# Reshaping a minibinder for a sugar O-acetyltransferase

The target was a sugar O-acetyltransferase from Faecalicoccus pleomorphus, possibly a single domain of it.

Target sequence: MASFYIPLPTWIITQTFYSSNHTSFNFWIKPPFYCDYGYNIYIDKNVMFNYACVILDVCPVRIGEHTMIGPNTHIYTSCHSLDSNERLLDVEFGKPVTIGKNVWIGGNCTILPEVTIGDNAVIGAGSVVTKDIPNDSIAIGNPARIKQK

Starting minibinder: MIEVMGAINVDGKGIIPIPKEVADDKEAFRRYLLAYKKKIESGQAEPENAKKAIEVIDEVLKELDEMQ

Co-folded model of the target and the binder:
């Protein structure tokens, strides 16, 4: 039988916080993790982020239950213009990202603004997802493409 | 951009990030939560359910008072 509980100093204030309203609500974030605000990140139960993930949550990022996100994966909702003159004006805008239930996103992926990844999808490691991914599909590459057959 | 060591989930209605700077310091974390609550009250932070976020912050503050 392994020893299963010794509090570590780096986790004294870790968020295994339980209120009377959601004592069974689990999710995992393995540090380091980076975000802009946090309050635009909506995480359902049993979601896991591996090390070094980044979420730029200028607009909502919604992640369905049981989704696993590999290390060093980045989710962007913020954009700057492709036009160089507009960038000098410091214009930034955002588009939301939605990731479904039971999605497996590999490590070193980039999810661009306005993307919806459907339920049960698998995103291969190292992918850049530029367009919506259907339910129950596998997408791989830069840009990510749906694997057929 | 915030480096986060953990997060408090507001019942699926957003997270409250726990910055690295306050993660191991109870009083710093208390001050952070009080400041976060003020940002919500002033509209500087716009969680989808501000009332629930404040309730959760107050619960965590109470639990911090009970820690030794």

All structures and effects on binding described here were computed, and none was measured.

## The binder's helices and first strand

The first mutant carried E59N, in the binder's second helix. It was predicted to bind less tightly than the reference, meaning the best design so far, which was then the starting sequence. Neither E59 nor N59 made a steady contact with the target. The substitution removed a negative charge, and asparagine generally suits helices less than glutamate, so an indirect effect was possible. Binder D24 also lost touch with target T10, but the contacts gave no clear explanation.

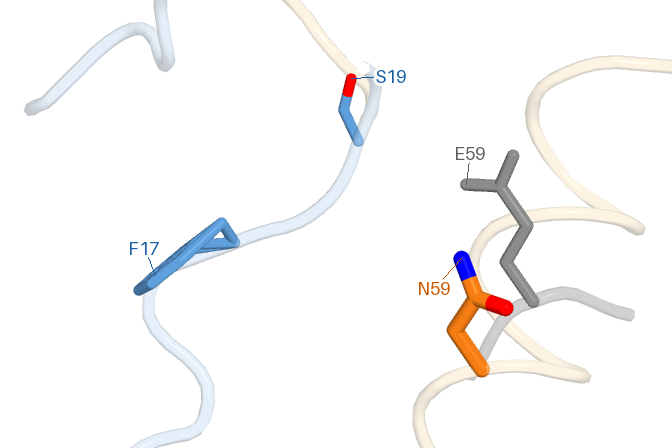
Binder substitution E59N with target F17 and S19, showing the old side chain in gray, the new one in orange and target residues in blue. In every panel, a dashed line is a polar contact in that particular model; some don't hold up in repeat predictions, and the text doesn't count them.

The next mutant combined M5F and N9F in the first strand with F29I in the first helix. It was modelled as a looser binder than the reference and could not be placed on the target with confidence. In the reference, binder M5 lay against target P31, binder N9 touched target F27 and hydrogen-bonded to the backbone of target I43, and binder F29 had no steady partner. A phenylalanine side chain could not have kept the N9 hydrogen bond, but no single substitution could be blamed.

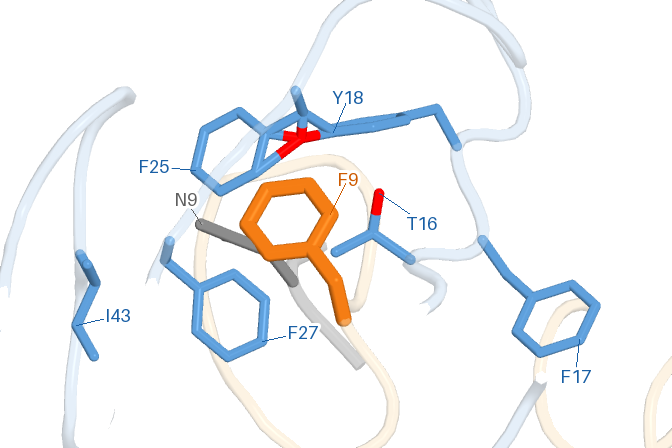
Binder substitution N9F with target F25, F27 and I43 among the surrounding residues.

With M5Y introduced alone, the binder's predicted affinity held steady. The methionine had rested against target P31, whereas the tyrosine only grazed it. Elsewhere, binder I15 gained contact with target F27, and the contact between binder D24 and target T10 disappeared. Position 5 apparently had room for an aromatic ring, and the reference stayed unchanged.

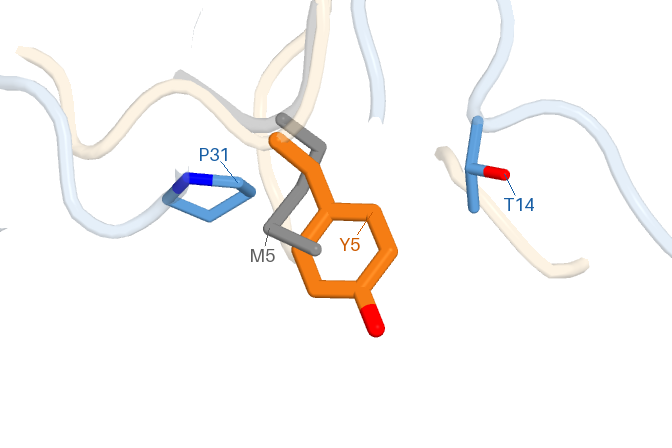
Binder substitution M5Y with target T14 and P31.

The K26E mutant, with a charge reversed in the first helix, was predicted to form a weaker complex than the reference. Neither residue touched the target steadily, yet the binder settled in a different position. Binder N9 moved its hydrogen bond from the backbone of target I43 to that of F25, and binder D24 left target T10. Any effect of the charge seemed to be indirect.

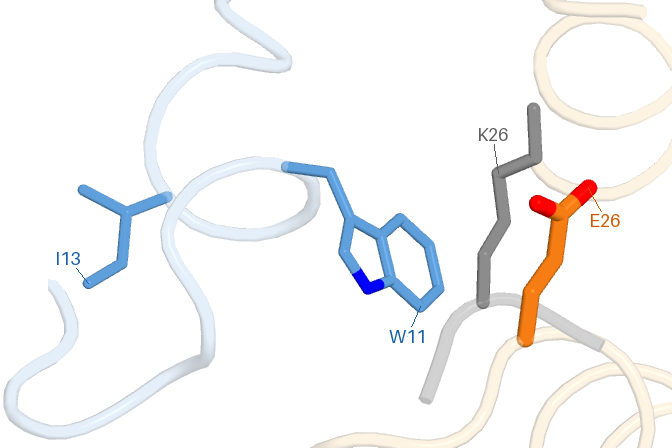
Binder substitution K26E with target W11 and I13.

## Around target Y39 and F25

A45L, in the loop between the binder's helices, gave a mutant expected to bind more tightly than the reference. Alanine already touched target Y39, in a target loop, and leucine kept that contact with a larger nonpolar side chain, probably covering more of the ring. Binder I15 gained a backbone hydrogen bond with Y39, and binder N9 gained a hydrogen bond to the backbone of target F25. Binder D24 again left target T10, so that loss was a poor guide to the outcome. A45L was carried forward in the new reference.

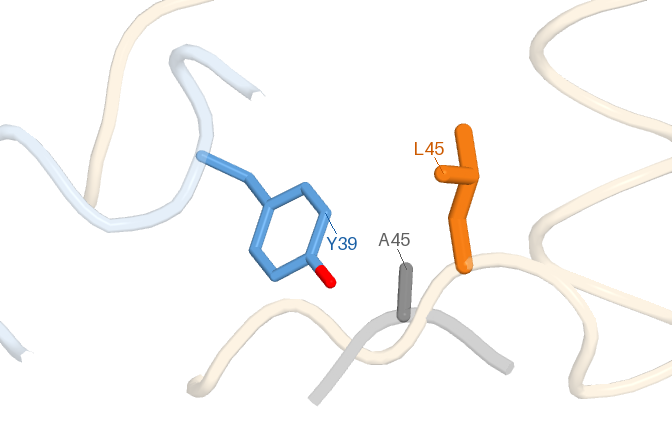
Binder substitution A45L with target Y39.

With D11N introduced in a binder loop, the computed affinity stayed about level. The aspartate had only brushed target F25, while the asparagine sat against it, and binder I2 gained contact with target Y37. A neutral amide may lie beside an aromatic ring more comfortably than a carboxylate, but the closer contact brought no clear advantage and D11N was not kept.

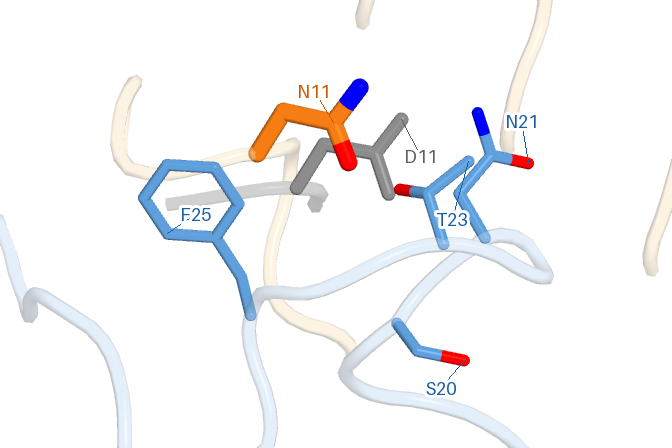
Binder substitution D11N with target S20, N21, T23 and F25.

The E48F mutant, altered in the second helix, was predicted to bind as tightly as the reference. Binder E48 had touched and hydrogen-bonded to target Y42 and formed a salt bridge with target R62. The phenylalanine gave these up and leaned on target Y39 instead. Either the new aromatic contact made up for the polar ones, or they had contributed little, as is common for salt bridges exposed to water. E48 stayed.

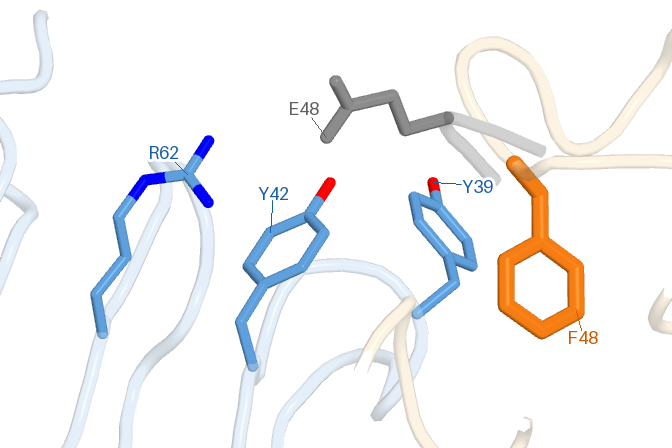
Binder substitution E48F with target Y39, Y42 and R62.

E46D, next to L45 in the binder loop, was modelled as loosening the complex relative to the reference. The glutamate had skimmed target Y39, and the shorter aspartate made no steady contact. The binder shifted, its I2 meeting target Y37 while its I15 lost a backbone hydrogen bond with target G38. Since the charge was unchanged, side-chain length or a change in loop shape was the likelier cause.

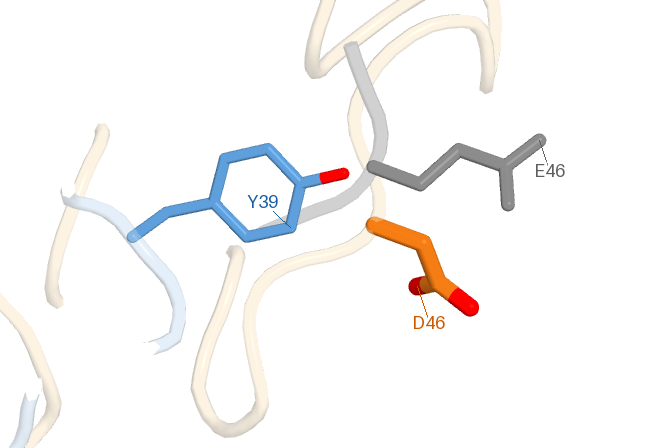
Binder substitution E46D with target Y39.

## The binder's strands and nearby helix positions

With G6Q, K26P and E63T introduced together, the predicted affinity stayed close to that of the reference. None of the original residues had a steady target contact. In the mutant, Q6 in the first strand touched target T14, P26 in the first helix touched target P7, and T63 in the second helix grazed target T16. Binder N9, P17 and M67 also gained contacts with target F25, C35 and T16, respectively. The wider contact gave no net benefit, although opposing effects could have cancelled, and the mutant was set aside.

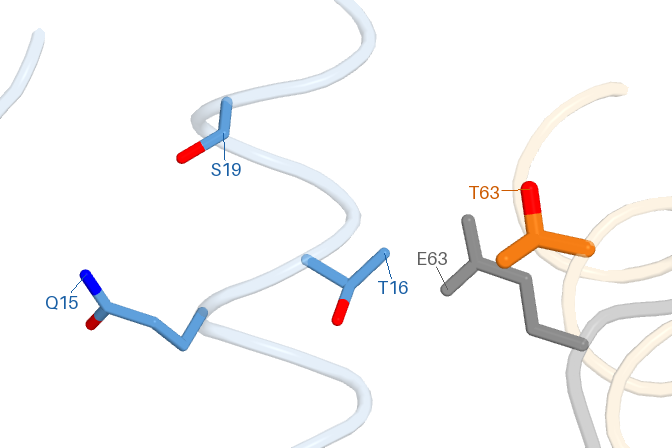
Binder substitution E63T with target Q15, T16 and S19.

The I15D mutant, altered in the second strand, was predicted to bind far less tightly than the reference, and no reliable placement emerged for it. Binder I15 had nestled among target F27, G38, I41 and I43, while its backbone hydrogen-bonded to target G38, Y39 and I41. Aspartate would have put a charge into this nonpolar patch, and it is also a poor strand former. Side-chain packing and backbone pairing may therefore have suffered together.

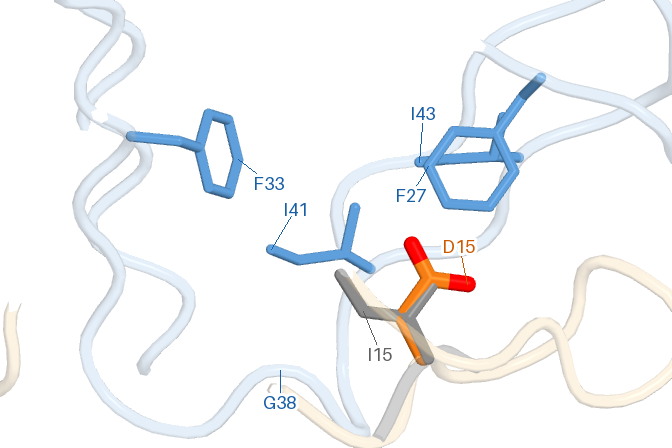
Binder substitution I15D, overlaid on the reference pose, with target F27, F33, G38, I41 and I43.

A mutant combining M1D, A7I and E63R was expected to be much looser than the reference, and its position on the target was uncertain. In the reference, binder M1 lay against target Y34, binder A7 in the first strand lay against target F27, and binder E63 had no steady contact. Aspartate could have spoiled the nonpolar contact at the N terminus, or isoleucine could have crowded F27. Neither idea could be separated from the charge reversal at position 63.

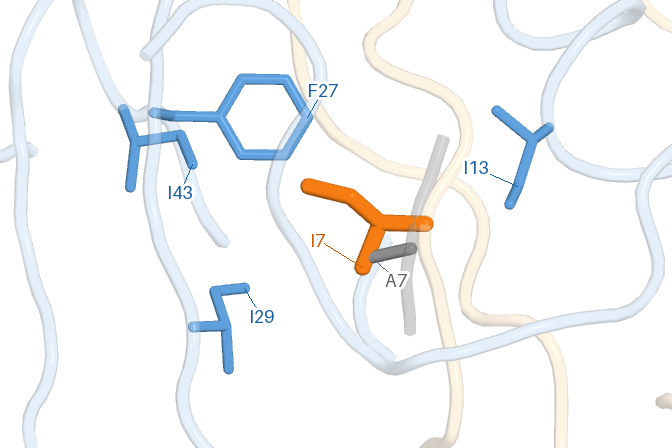
Binder substitution A7I with target I13, F27, I29 and I43.

With E3Q, M5F and E46D introduced, the predicted affinity fell sharply. Binder E3 had touched target P32 and Y34, and Q3 kept only Y34. Binder F5 reached target L8 as well as P31, while D46, like E46, only skimmed target Y39. The binder moved, bringing its F29 and L64 against target W11, but its N9 lost the hydrogen bond to target F25 and its E48 left target Y42. E46D had been unfavorable alone and may have contributed, though its share was unknown.

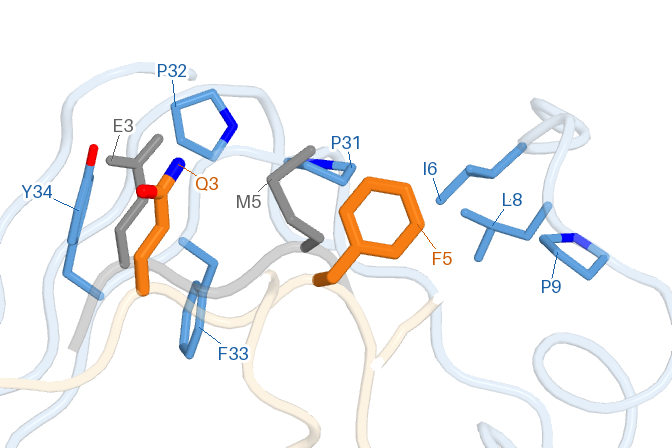
Binder substitutions M5F and E3Q with target L8, P31, P32 and Y34 among the surrounding residues.

The mutant with M5F, G6Q and E63T was predicted to form a tighter complex than the reference. Binder F5 rested on target P31, as methionine had. Where glycine had offered no side chain, binder Q6 touched and hydrogen-bonded to target T10, and binder T63 lightly met target F17. Binder I2 also gained contacts with target D36 and Y37, and binder F29 with target I13. Each substitution had already appeared in a neutral or unfavorable combination, so the credit belonged to the set. All three were carried into the new reference.

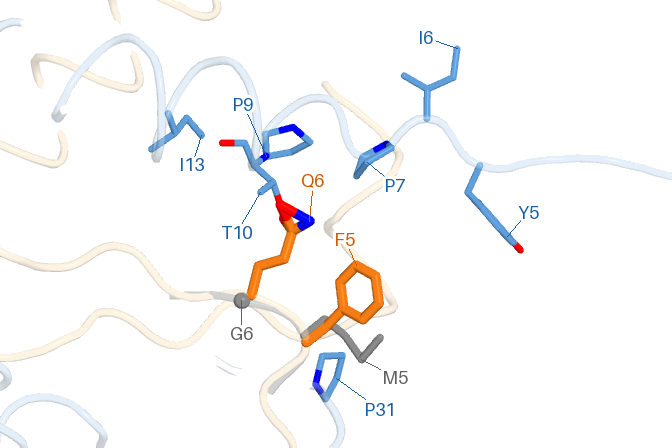
Binder substitutions M5F and G6Q with target T10, I13 and P31 among the surrounding residues.

E3Y, in the first strand, gave a mutant modelled as looser than this reference. Here binder E3 touched only target Y34, whereas the tyrosine spread across target P31, P32 and Y34. Far along the chain, binder M67 lost its contact with target I12. The local contacts did not explain the decline, since an aromatic ring against prolines and a tyrosine would ordinarily look favorable.

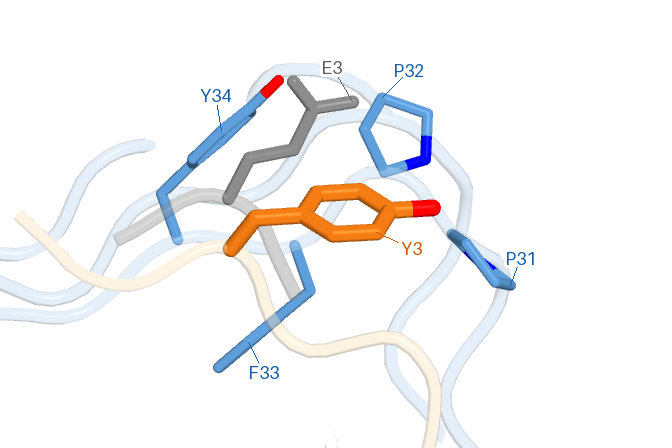
Binder substitution E3Y with target P31, P32, F33 and Y34.

With P17L introduced in the second strand, the computed affinity dropped steeply, and the model found no dependable way to dock the binder. Binder P17 had made only light contact with target C35, Y37 and G38. Proline is compact and restricts the backbone, so leucine may have been too bulky or may have let the strand change shape. Light contact was evidently no guarantee that a position could be changed freely.

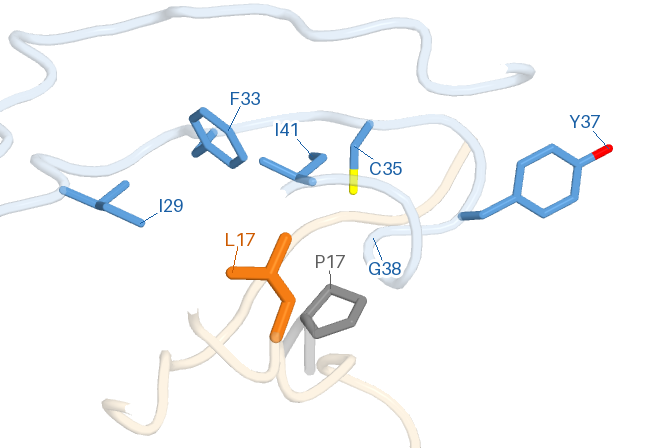
Binder substitution P17L with target F33, C35, Y37 and G38 among the surrounding residues.

## The first helix and the target's Y37–Y39 loop

The G43A mutant, altered in the binder's first helix, was predicted to bind more tightly than the reference. Glycine had made no steady contact, whereas the alanine methyl group met target Y39. Binder P17 settled against target C35 and G38, and binder Y36 hydrogen-bonded to the backbone of target Y37. In exchange, binder I2 left target D36, binder F5 left target P31, and binder I15 lost its backbone hydrogen bond with Y39. The added nonpolar contact, perhaps with a steadier helix, probably outweighed these losses. G43A was kept.

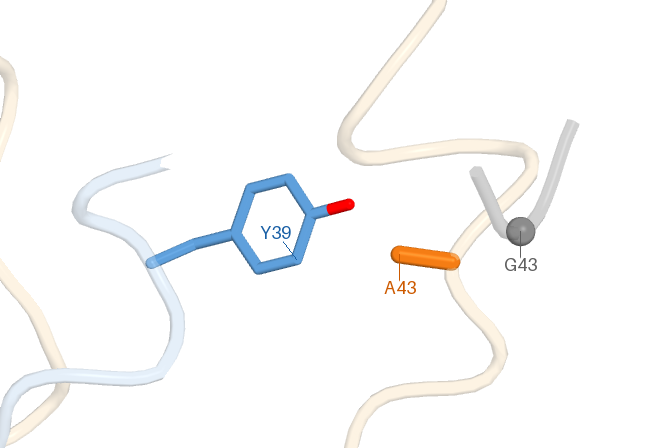
Binder substitution G43A with target Y39, the previous binder overlaid on the new pose.

## The interface as a whole

The best design overall carried M5F, G6Q, G43A, A45L and E63T. It was predicted to bind far more tightly than the starting minibinder, through a confidently modelled interface.

Final sequence: MIEVFQAINVDGKGIIPIPKEVADDKEAFRRYLLAYKKKIESAQLEPENAKKAIEVIDEVLKTLDEMQ

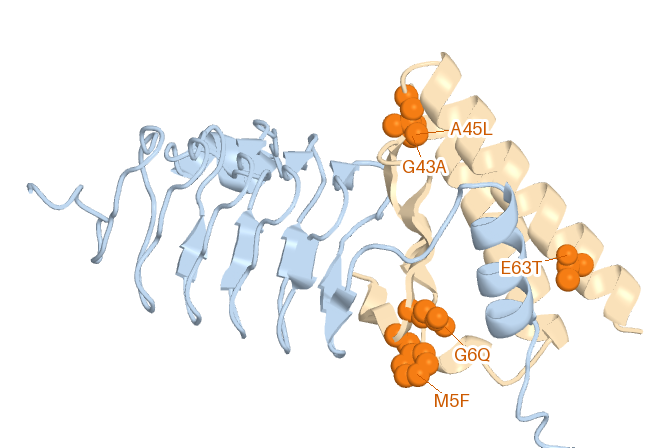
The whole final complex, with the target in pale blue, the binder in pale orange and side chains that differ from the start as orange spheres.

The predictions favored a binder that paired its backbone with a target strand, with binder I2 and V4 hydrogen-bonding to target C35 and F33. Alongside, binder M1 and E3 lay against target Y34, and binder A7, N9 and I15 gathered around target F27, with N9 also hydrogen-bonding to the backbone of target I43. In the second strand, they favored nonpolar isoleucine at position 15, against target F27, G38 and I41, and compact proline at position 17, against target C35 and G38.

They also favored nonpolar side chains around target Y39. Alanine at binder position 43 and leucine at 45 each improved predicted binding as single substitutions, joining binder I40 at the ring while binder Y36 hydrogen-bonded to the backbone of that target loop. Binder F5, Q6 and T63 were supported only as a set, and none was among the main final contacts. Positions 5, 11 and 48 tolerated the single substitutions tried.

The predictions argued most strongly against aspartate at binder position 15 and leucine at 17. They also disfavored E3Y, K26E, E46D and E59N, while N9F, M1D and A7I remained suspect only as parts of unfavorable combinations. Extra contacts alone did not reliably raise predicted affinity, and the clearest gains came from adding nonpolar bulk beside target Y39 while keeping the strand contacts largely in place.